Q: What surface of the target does the binder cover?

A: A mostly helical patch on a cullin neddylation domain-containing protein from Kingdonia uniflora, where hydrophobic side chains lie among polar and charged ones. The binder is a nanobody. All structures and outcomes here are computed predictions, not measurements.

Q: The target sequence is: MDFFEFNSKFTHTRTELKTPLLLTEEERWDKKTRIFEFINQNKTSEIDAMIIKVMKNHKVLAHQQLAKCVIELSKTFQPDEETIKKRIESLIEHRYMRRDELNDRKYWYVP

The starting nanobody is: DVQLQASGGGSVQAGGSLRLSCVASQNIFNFLFMGWYRQVPGSQRERVALISNGISPYAGSVEGRFTISRDNAKNSIYLQMNNLKPEDSAVYYCRAEDDRGYWGQGTQVTVSS

Modelled complex:
């Protein structure tokens, strides 16, 4: 009895699962590309970049500390508090930062 | 209570240099930022240069000519001002920020043509 099995040629070029902290080369490139596109879309890109930079440098900040830094350290644009709040919420949703478990007005940088 | 002591002002001809110093009464490492502002009589105080961990923005009119720096061991920040112009004449104020904002007494800079 001949058994002919059609070898599925679906590629498995990247089938290995890695620890959650490791990204494939394609995933890192894709994330970089999405970040560049986000930054180039509008003025909110400058706010997001400053928030990320401030959080990366300080690791943990209360909301008022972060907002004050963003306002005072921005070179040419001074966003209002509502705009900063909206951008913070967006960055938390995209996992660039997270809220503290006990104080939801305190943020942690997510590397 | 944080006290900031600014010094280094004076008179200089256009094209000259001055170095401002600001000494804090406590450890400056934990401030959110420090920096320099300036004010001409009748105008609002304007940002000149700030320094935070990894970030040092400058006003466009002084970029390339002024340099802010920090010495944690001396609890001080500095403003090196090169190629001074008459438009740079103002009272310069040191600022520090943590949960509250602190201002030093000003130091006068006068640049003559």
């Amino acid at each position: 009895m001949d058994f002919f099995e059609f070898n599925s040629k679906f590629t498995h070029t990247r089938t290995e699962l890695k620890t959650p902290l490791l990204l494939t080369e394609e995933e890192r490139w894709d994330k970089k590309t999405r970040i560049f596109e986000f930054i180039n879309q509008n003025k909110t890109s400058e706010i997001d970049a400053m928030i990320i930079k401030v959080m990366k440098n300080h690791k943990v900040l209360a909301h008022q500390q972060l907002a004050k830094c963003v306002i005072e350290l921005s070179k040419t644009f001074q966003p209002d508090e509502e705009t900063i709040k909206k951008r913070i919420e967006s960055l938390i949703e995209h996992r660039y930062m997270r809220r503290d478990e006990l104080n939801d007005r305190k943020y942690w940088y997510v590397p | 209570d944080v006290q900031l002591q600014a010094s280094g002002g004076g008179s200089v001809q256009a094209g000259g240099s001055l170095r401002l110093s600001c000494v804090a009464s406590q450890n400056i490492f934990n401030f959110l930022f420090m920096g320099w502002y300036r004010q001409v009589p009748g105008s609002q105080r304007e940002r000149v240069a700030l320094i935070s961990n990894g970030i040092s923005p400058y006003a466009g009119s002084v970029e390339g000519r002024f340099t802010i720096s920090r010495d944690n061991a001396k609890n001080s920040i500095y403003l090196q001002m090169n190629n001074l112009k008459p438009e740079d004449s103002a009272v310069y104020y040191c600022r520090a920020e943590d949960d509250r904002g602190y201002w030093g007494q000003g130091t006068q800079v006068t640049v003559s043509s």

Numbering runs sequentially along each chain, without an antibody scheme. What does the nanobody mutation F33P, in CDR1, do in round 1?

A: By the model, it makes binding less likely. Phe33 rests against target Glu72 and Leu73, but with proline no reliable pose emerges. Losing the aromatic ring or constraining the backbone could be responsible. The starting design remains the running best.

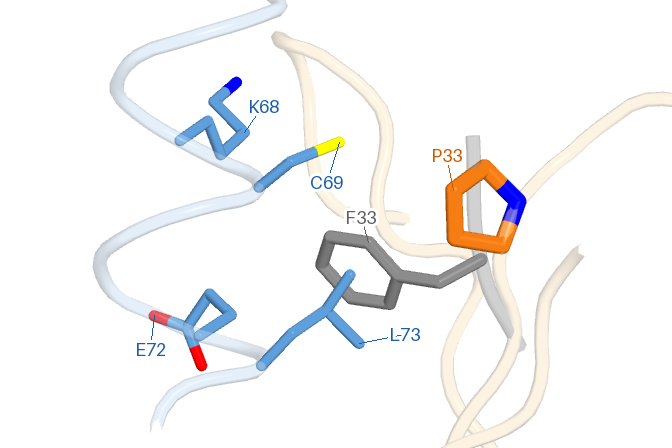
F33P laid onto the earlier pose, with the old side chain gray, the new one orange and target Lys68, Cys69, Glu72 and Leu73 blue. The close-ups each come from a single predicted structure, whose polar contacts are dashed; the text goes by what most predictions agree on, which may be fewer bonds.

Q: And L50I, in CDR2, in round 2?

A: The model finds it more likely to bind, so it becomes the running best. Both side chains touch target Glu72 and Leu73, though isoleucine's earlier branching may fit better. Elsewhere, binder Asp99 gains a backbone hydrogen bond to target Lys68, while binder Phe33 leaves target Leu73.

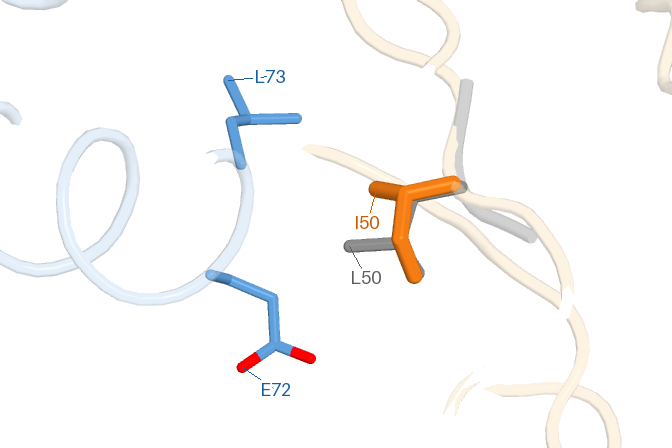
L50I beside target Glu72 and Leu73.

Q: Round 3 pairs N53Q and P57V in CDR2. What happens?

A: Binding is predicted to be less likely, and neither is kept. Binder Asn53 had a backbone hydrogen bond to target Asn57, and binder Pro57 lay against target Leu73. The variant cannot be placed confidently, and the two effects cannot be separated.

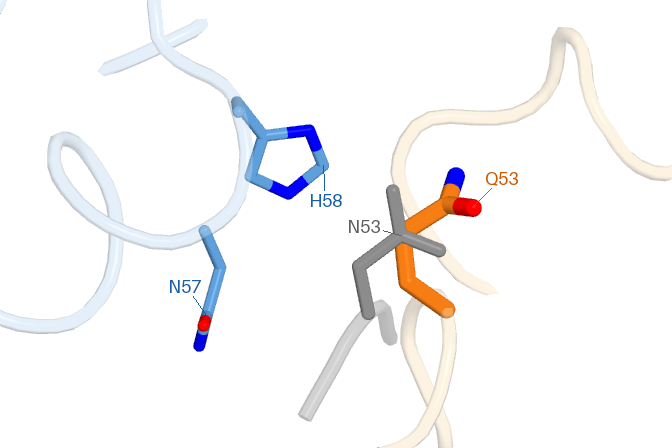
N53Q on the earlier pose, near target Asn57 and His58.

Q: What about round 4, F29S in CDR1 with P57V?

A: This design is far more likely to bind, by the model, and both mutations join the running best. Position 29 has no stable target contact before or after, and Val57 touches target Leu73 as proline did. Binder Ile55 now reaches target Asn57, and binder Asn53 trades its own backbone's hydrogen bond for one to that residue's backbone. These small shifts do not readily explain so large a gain.

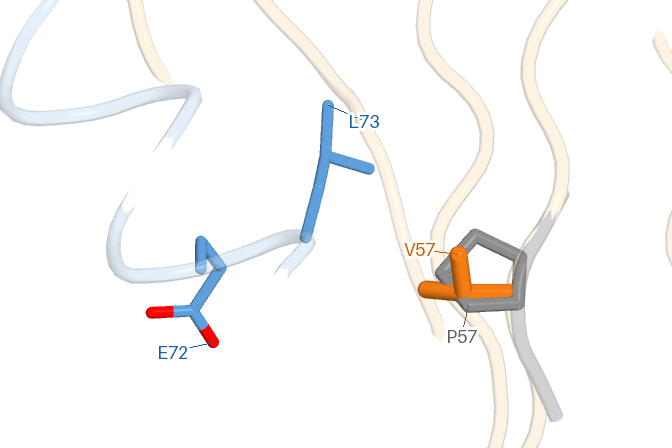
P57V beside target Glu72 and Leu73.

Q: How do G54V and Y58D, in CDR2, fare in round 5?

A: They leave the nanobody far less likely to bind in the model. Binder Gly54 only grazed target Asn57, as binder Tyr58 did target Lys75, and the variant has no dependable pose. Valine may crowd the loop, or losing tyrosine may unsettle it.

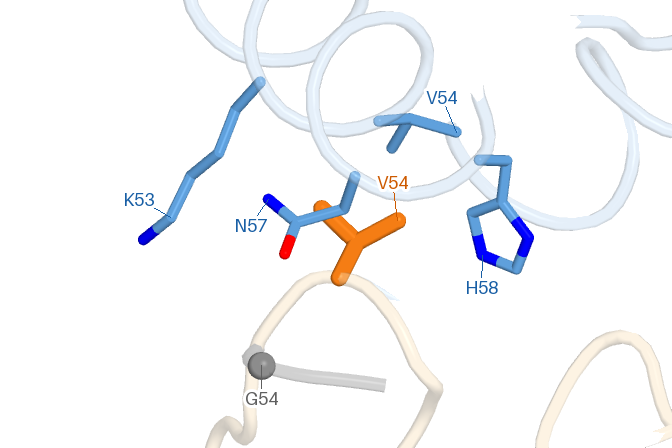
G54V on the earlier pose, near target Lys53, Val54, Asn57 and His58.

Q: And F33Y with N53D in round 6?

A: The predicted chance of binding falls sharply. Phe33 lay across target Lys68, Cys69 and Glu72, and binder Asn53 bonded to the backbone of target Asn57. With no trustworthy new pose, the added hydroxyl and the added charge are both suspects.

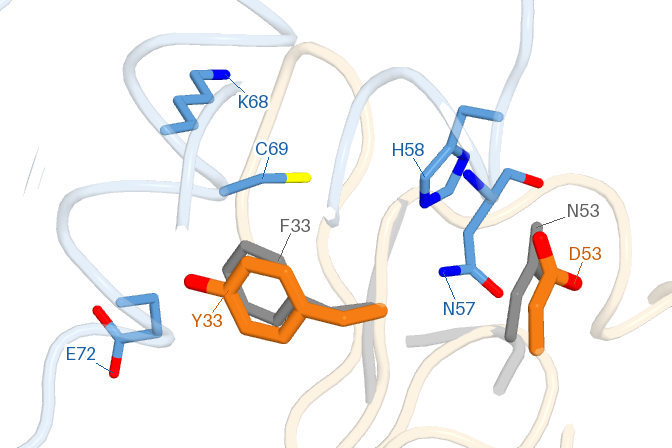
F33Y and N53D on the earlier pose, near target Asn57, His58, Lys68, Cys69 and Glu72.

Q: Round 7 brings L32E in CDR1 and S52Y in CDR2. The result?

A: Far less likely to bind, says the model, which settles on no pose. Leu32 covered target Gln65 and Cys69, while Ser52 hydrogen-bonded to target His58 and touched target Leu73. Glutamate may bury a charge, and tyrosine may be too big for the serine's space.

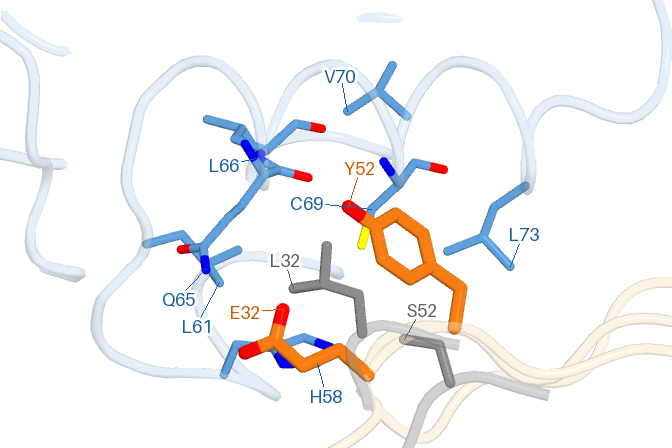
S52Y and L32E on the earlier pose, near target His58, Gln65, Cys69 and Leu73.

Q: What does N53G do alone in round 8?

A: It lowers the modelled likelihood of binding. Glycine only brushes target Asn57, where asparagine bonded to the backbone. Binder Ile55 also loses target Asn57, and binder Asp98 its backbone bond to target Lys68. A new hydrogen bond from binder Asp99 to target Gln65 apparently does not compensate.

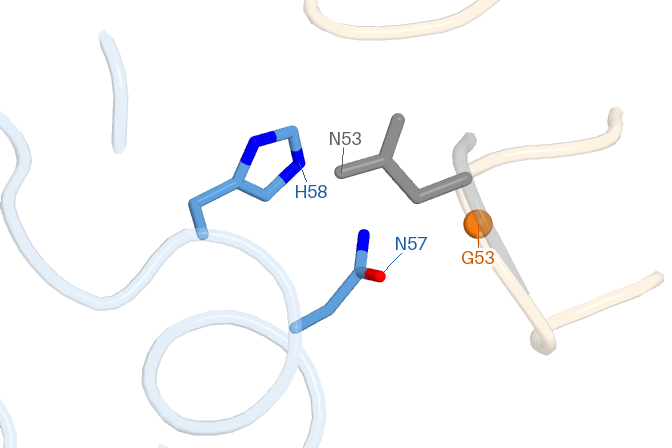
N53G beside target Asn57 and His58.

Q: What of round 9, I50N with D99R in CDR3?

A: Binding becomes much less likely by the model, and the pose is uncertain. Ile50 sat against target Glu72 and Leu73, and Asp99 made a backbone bond to target Lys68. Asparagine may be too polar beside the leucine, and arginine may repel the lysine.

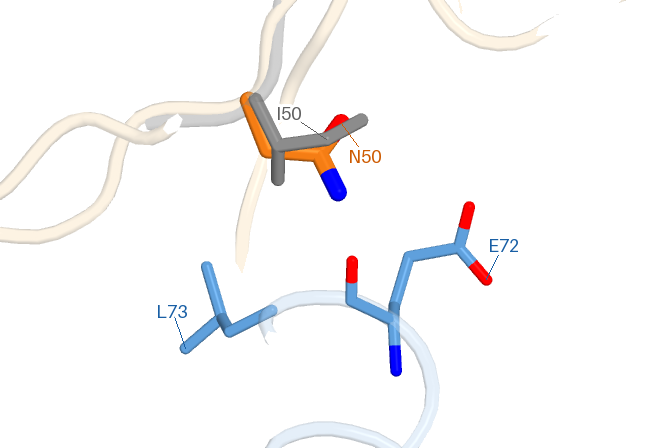
I50N on the earlier pose, near target Glu72 and Leu73.

Q: Round 10 restores leucine with I50L. What follows?

A: The reversion is predicted to be less likely to bind, so Ile50 stays. Leucine still touches target Glu72 and Leu73, but binder Phe33 loses target Cys69. Isoleucine has now been preferred in two backgrounds, suggesting that shape matters here.

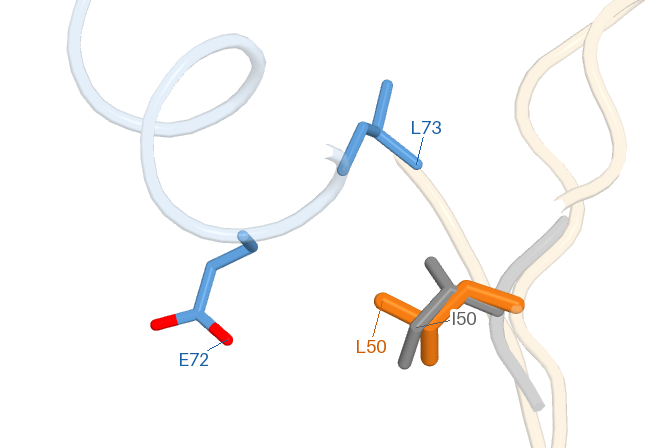
I50L beside target Glu72 and Leu73.

Q: And R100D, in CDR3, in round 11?

A: By the model it is about as likely to bind, and the running best keeps Arg100. Either residue merely skims target Lys68, which may be why reversing the charge matters so little.

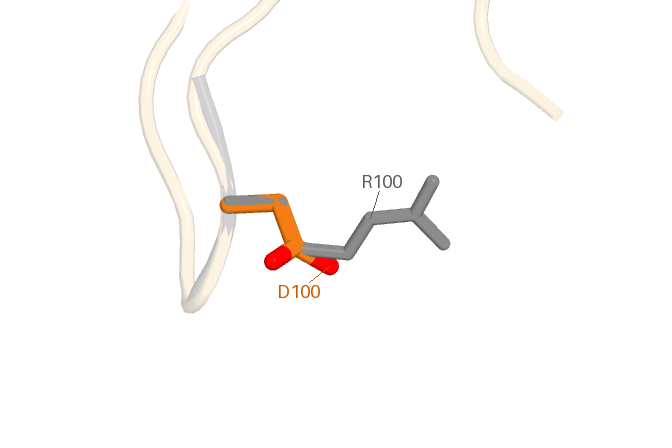
R100D with the old binder laid onto the new pose, and no target residue close enough to draw.

Q: How does F33M do in round 12?

A: The model rates it less likely to bind. Methionine keeps the ring's contacts with target Lys68, Cys69 and Glu72. However, binder Tyr37 loses its hydrogen bond and binder Arg95 its salt bridge to Glu72, and binder Arg47 lets go of the backbone of target Lys75. New packing of binder Leu32 on target Lys68 and binder Asn53 on target His58 seems not to offset this.

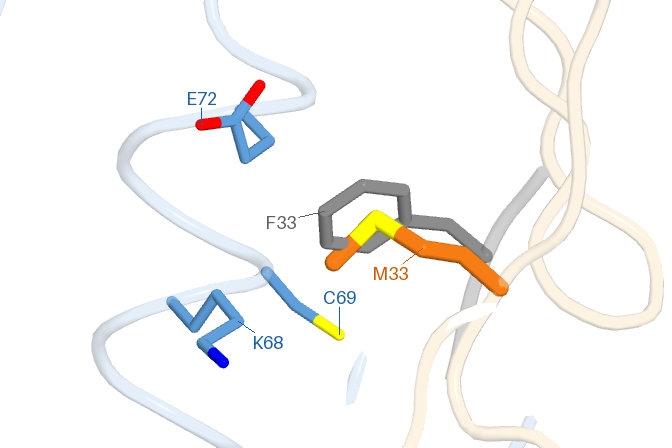
F33M beside target Lys68, Cys69 and Glu72.

Q: And F33L in round 13?

A: Again, binding is less likely in the prediction. Leucine keeps target Lys68 and Glu72 but swaps Cys69 for Leu73. Binder Leu32 and Asn53 gain the same contacts as with methionine, Tyr37 and Arg47 lose the same bonds, and Ile50 leaves target Glu72. The flat ring may help position the surrounding polar groups.

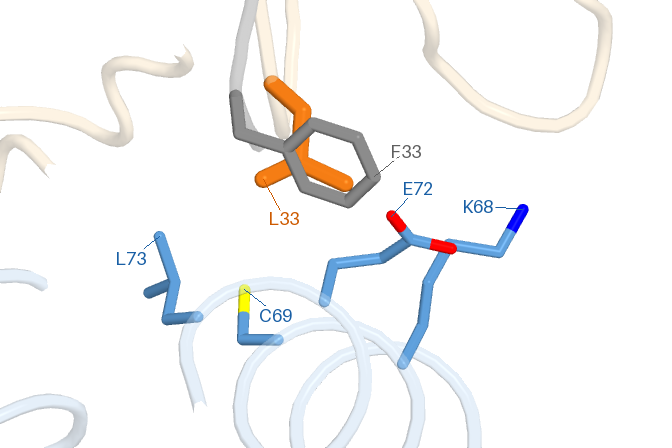
F33L beside target Lys68, Cys69, Glu72 and Leu73.

Q: Round 14 combines S52Q with E97S in CDR3. What happens?

A: The pair is far less likely to bind, by the model, with no convincing pose. Ser52 bonded to target His58, and Glu97 formed a salt bridge with target Lys68. Crowding at the first site or lost charge at the second could explain it.

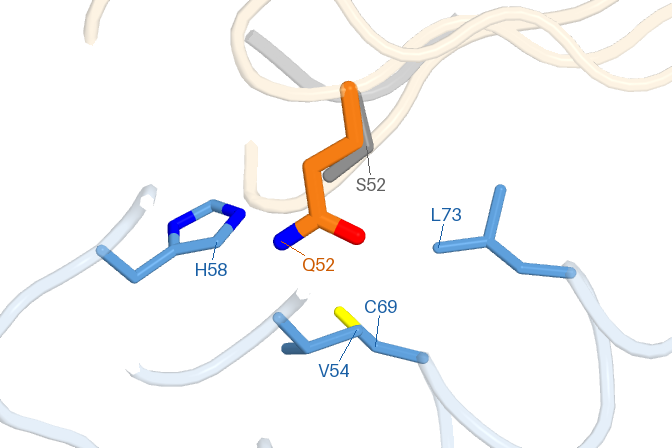
S52Q on the earlier pose, near target Val54, His58, Cys69 and Leu73.

Q: What about F33S in round 15?

A: The computed likelihood of binding drops steeply, and the nanobody cannot be placed reliably. Serine is probably too small and polar to replace a ring spanning target Lys68, Cys69 and Glu72.

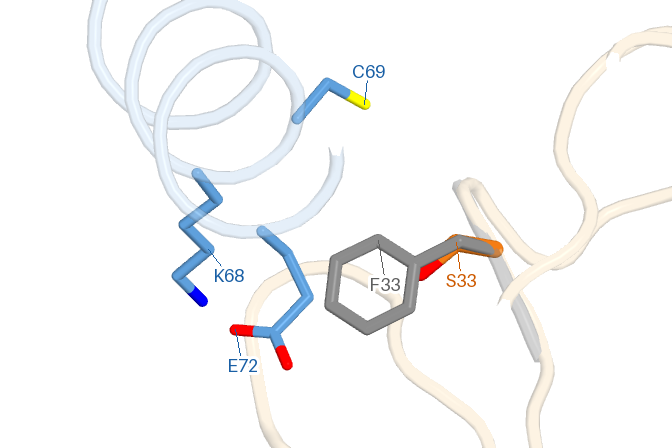
F33S on the earlier pose, near target Lys68, Cys69 and Glu72.

Q: And S52V with D99S in round 16?

A: The model makes binding far less likely and gives no secure pose. Valine lacks the hydroxyl that Ser52 offered target His58. Asp99 bonded to target Lys68 through its backbone, but its charge may have helped too. Neither mutation is isolated.

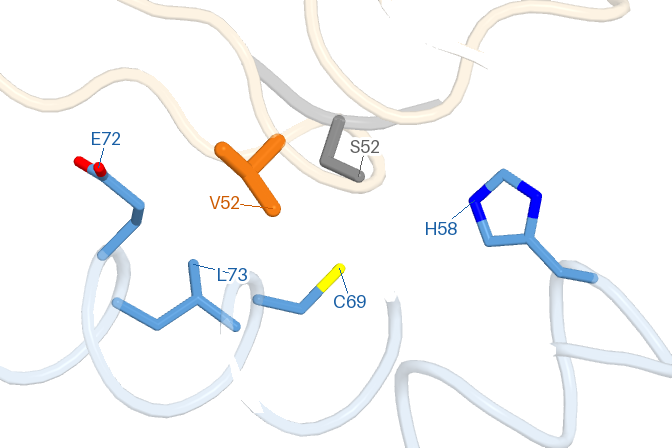
S52V near target His58, Cys69, Glu72 and Leu73.

Q: How do L32D and N53G fare in round 17?

A: They are predicted to make binding much less likely, and the pose is unresolved. Leu32 had covered target Gln65 and Cys69, and binder Asn53 had bonded to target Asn57. N53G alone cost less, suggesting that a short, charged residue at 32 adds to the harm.

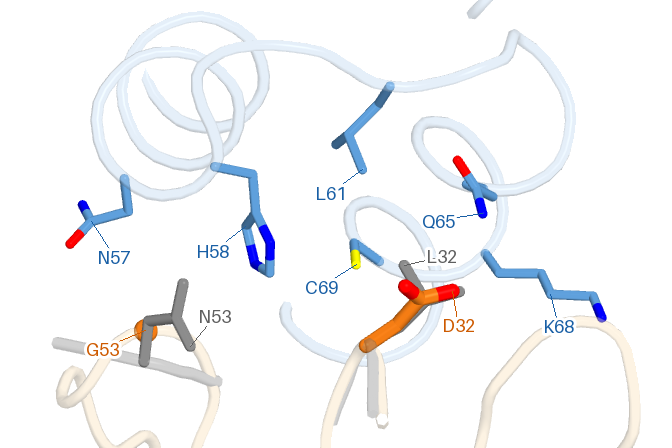
L32D and N53G on the earlier pose, near target Asn57, His58, Gln65 and Cys69.

Q: Round 18 pairs N53Q with S56T in CDR2. What happens?

A: It is more likely to bind, by the model, and becomes the running best. Where asparagine bonded to the backbone of target Asn57, the longer Gln53 lies against target Asn57 and His58. Position 56 has no lasting contact either way. The extra reach may help, but N53Q was also in round 3's losing pair, so it cannot take sole credit.

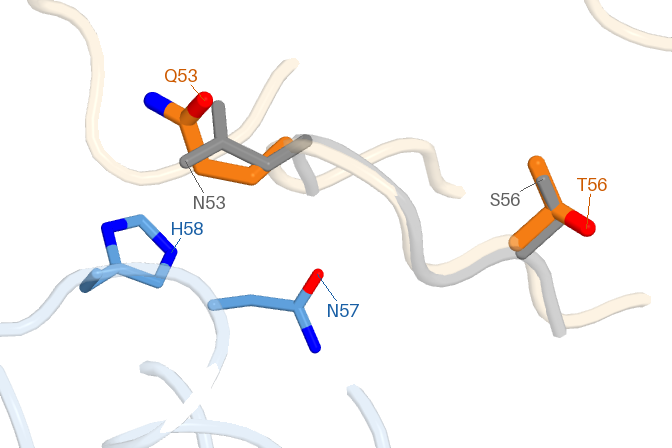
N53Q and S56T near target Asn57 and His58.

Q: Which design is best overall?

A: That one, carrying F29S, L50I, N53Q, S56T and P57V. Its predicted interface is confident, and the model finds it far more likely to bind than the start.

Its sequence is: DVQLQASGGGSVQAGGSLRLSCVASQNISNFLFMGWYRQVPGSQRERVAIISQGITVYAGSVEGRFTISRDNAKNSIYLQMNNLKPEDSAVYYCRAEDDRGYWGQGTQVTVSS

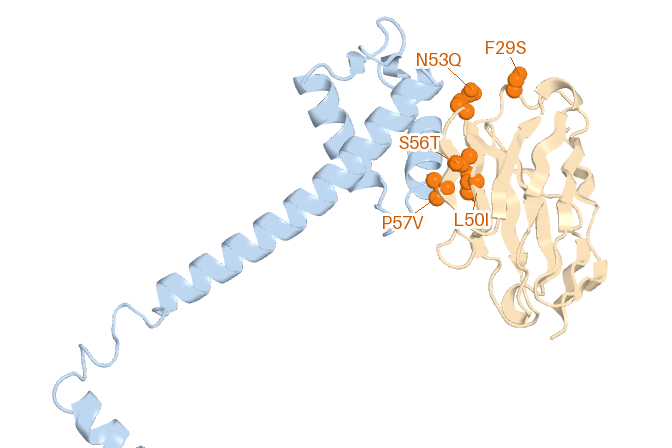
The final complex, with the target pale blue, the binder pale orange and side chains that differ from the start as orange spheres.

Q: So what does this target want from a binder?

A: The predictions favor hydrophobic cover for target Leu73, from binder Ile50, Ile55 and Val57, with isoleucine preferred to leucine at 50. They favor Phe33 over target Lys68 and Glu72, and nonpolar Leu32 against target Gln65 and Cys69. Near target Asn57 and His58, they suggest a small hydrogen-bonding serine at binder position 52, an amide side chain at 53 and glycine at 54.

Around this core, binder Tyr37 and Arg95 engage target Glu72, and binder Arg47 bonds to the target backbone. Binder Glu97 and Glu63 pair with target Lys68 and Lys75, respectively, though none of these polar residues was changed alone.

The predictions argue against replacing Phe33 or removing the side chain at 53. Less certainly, since the evidence comes from paired mutations, they disfavor acids at 32, a polar residue at 50, bulk at 52 or 54, and losing the acids at 97 and 99.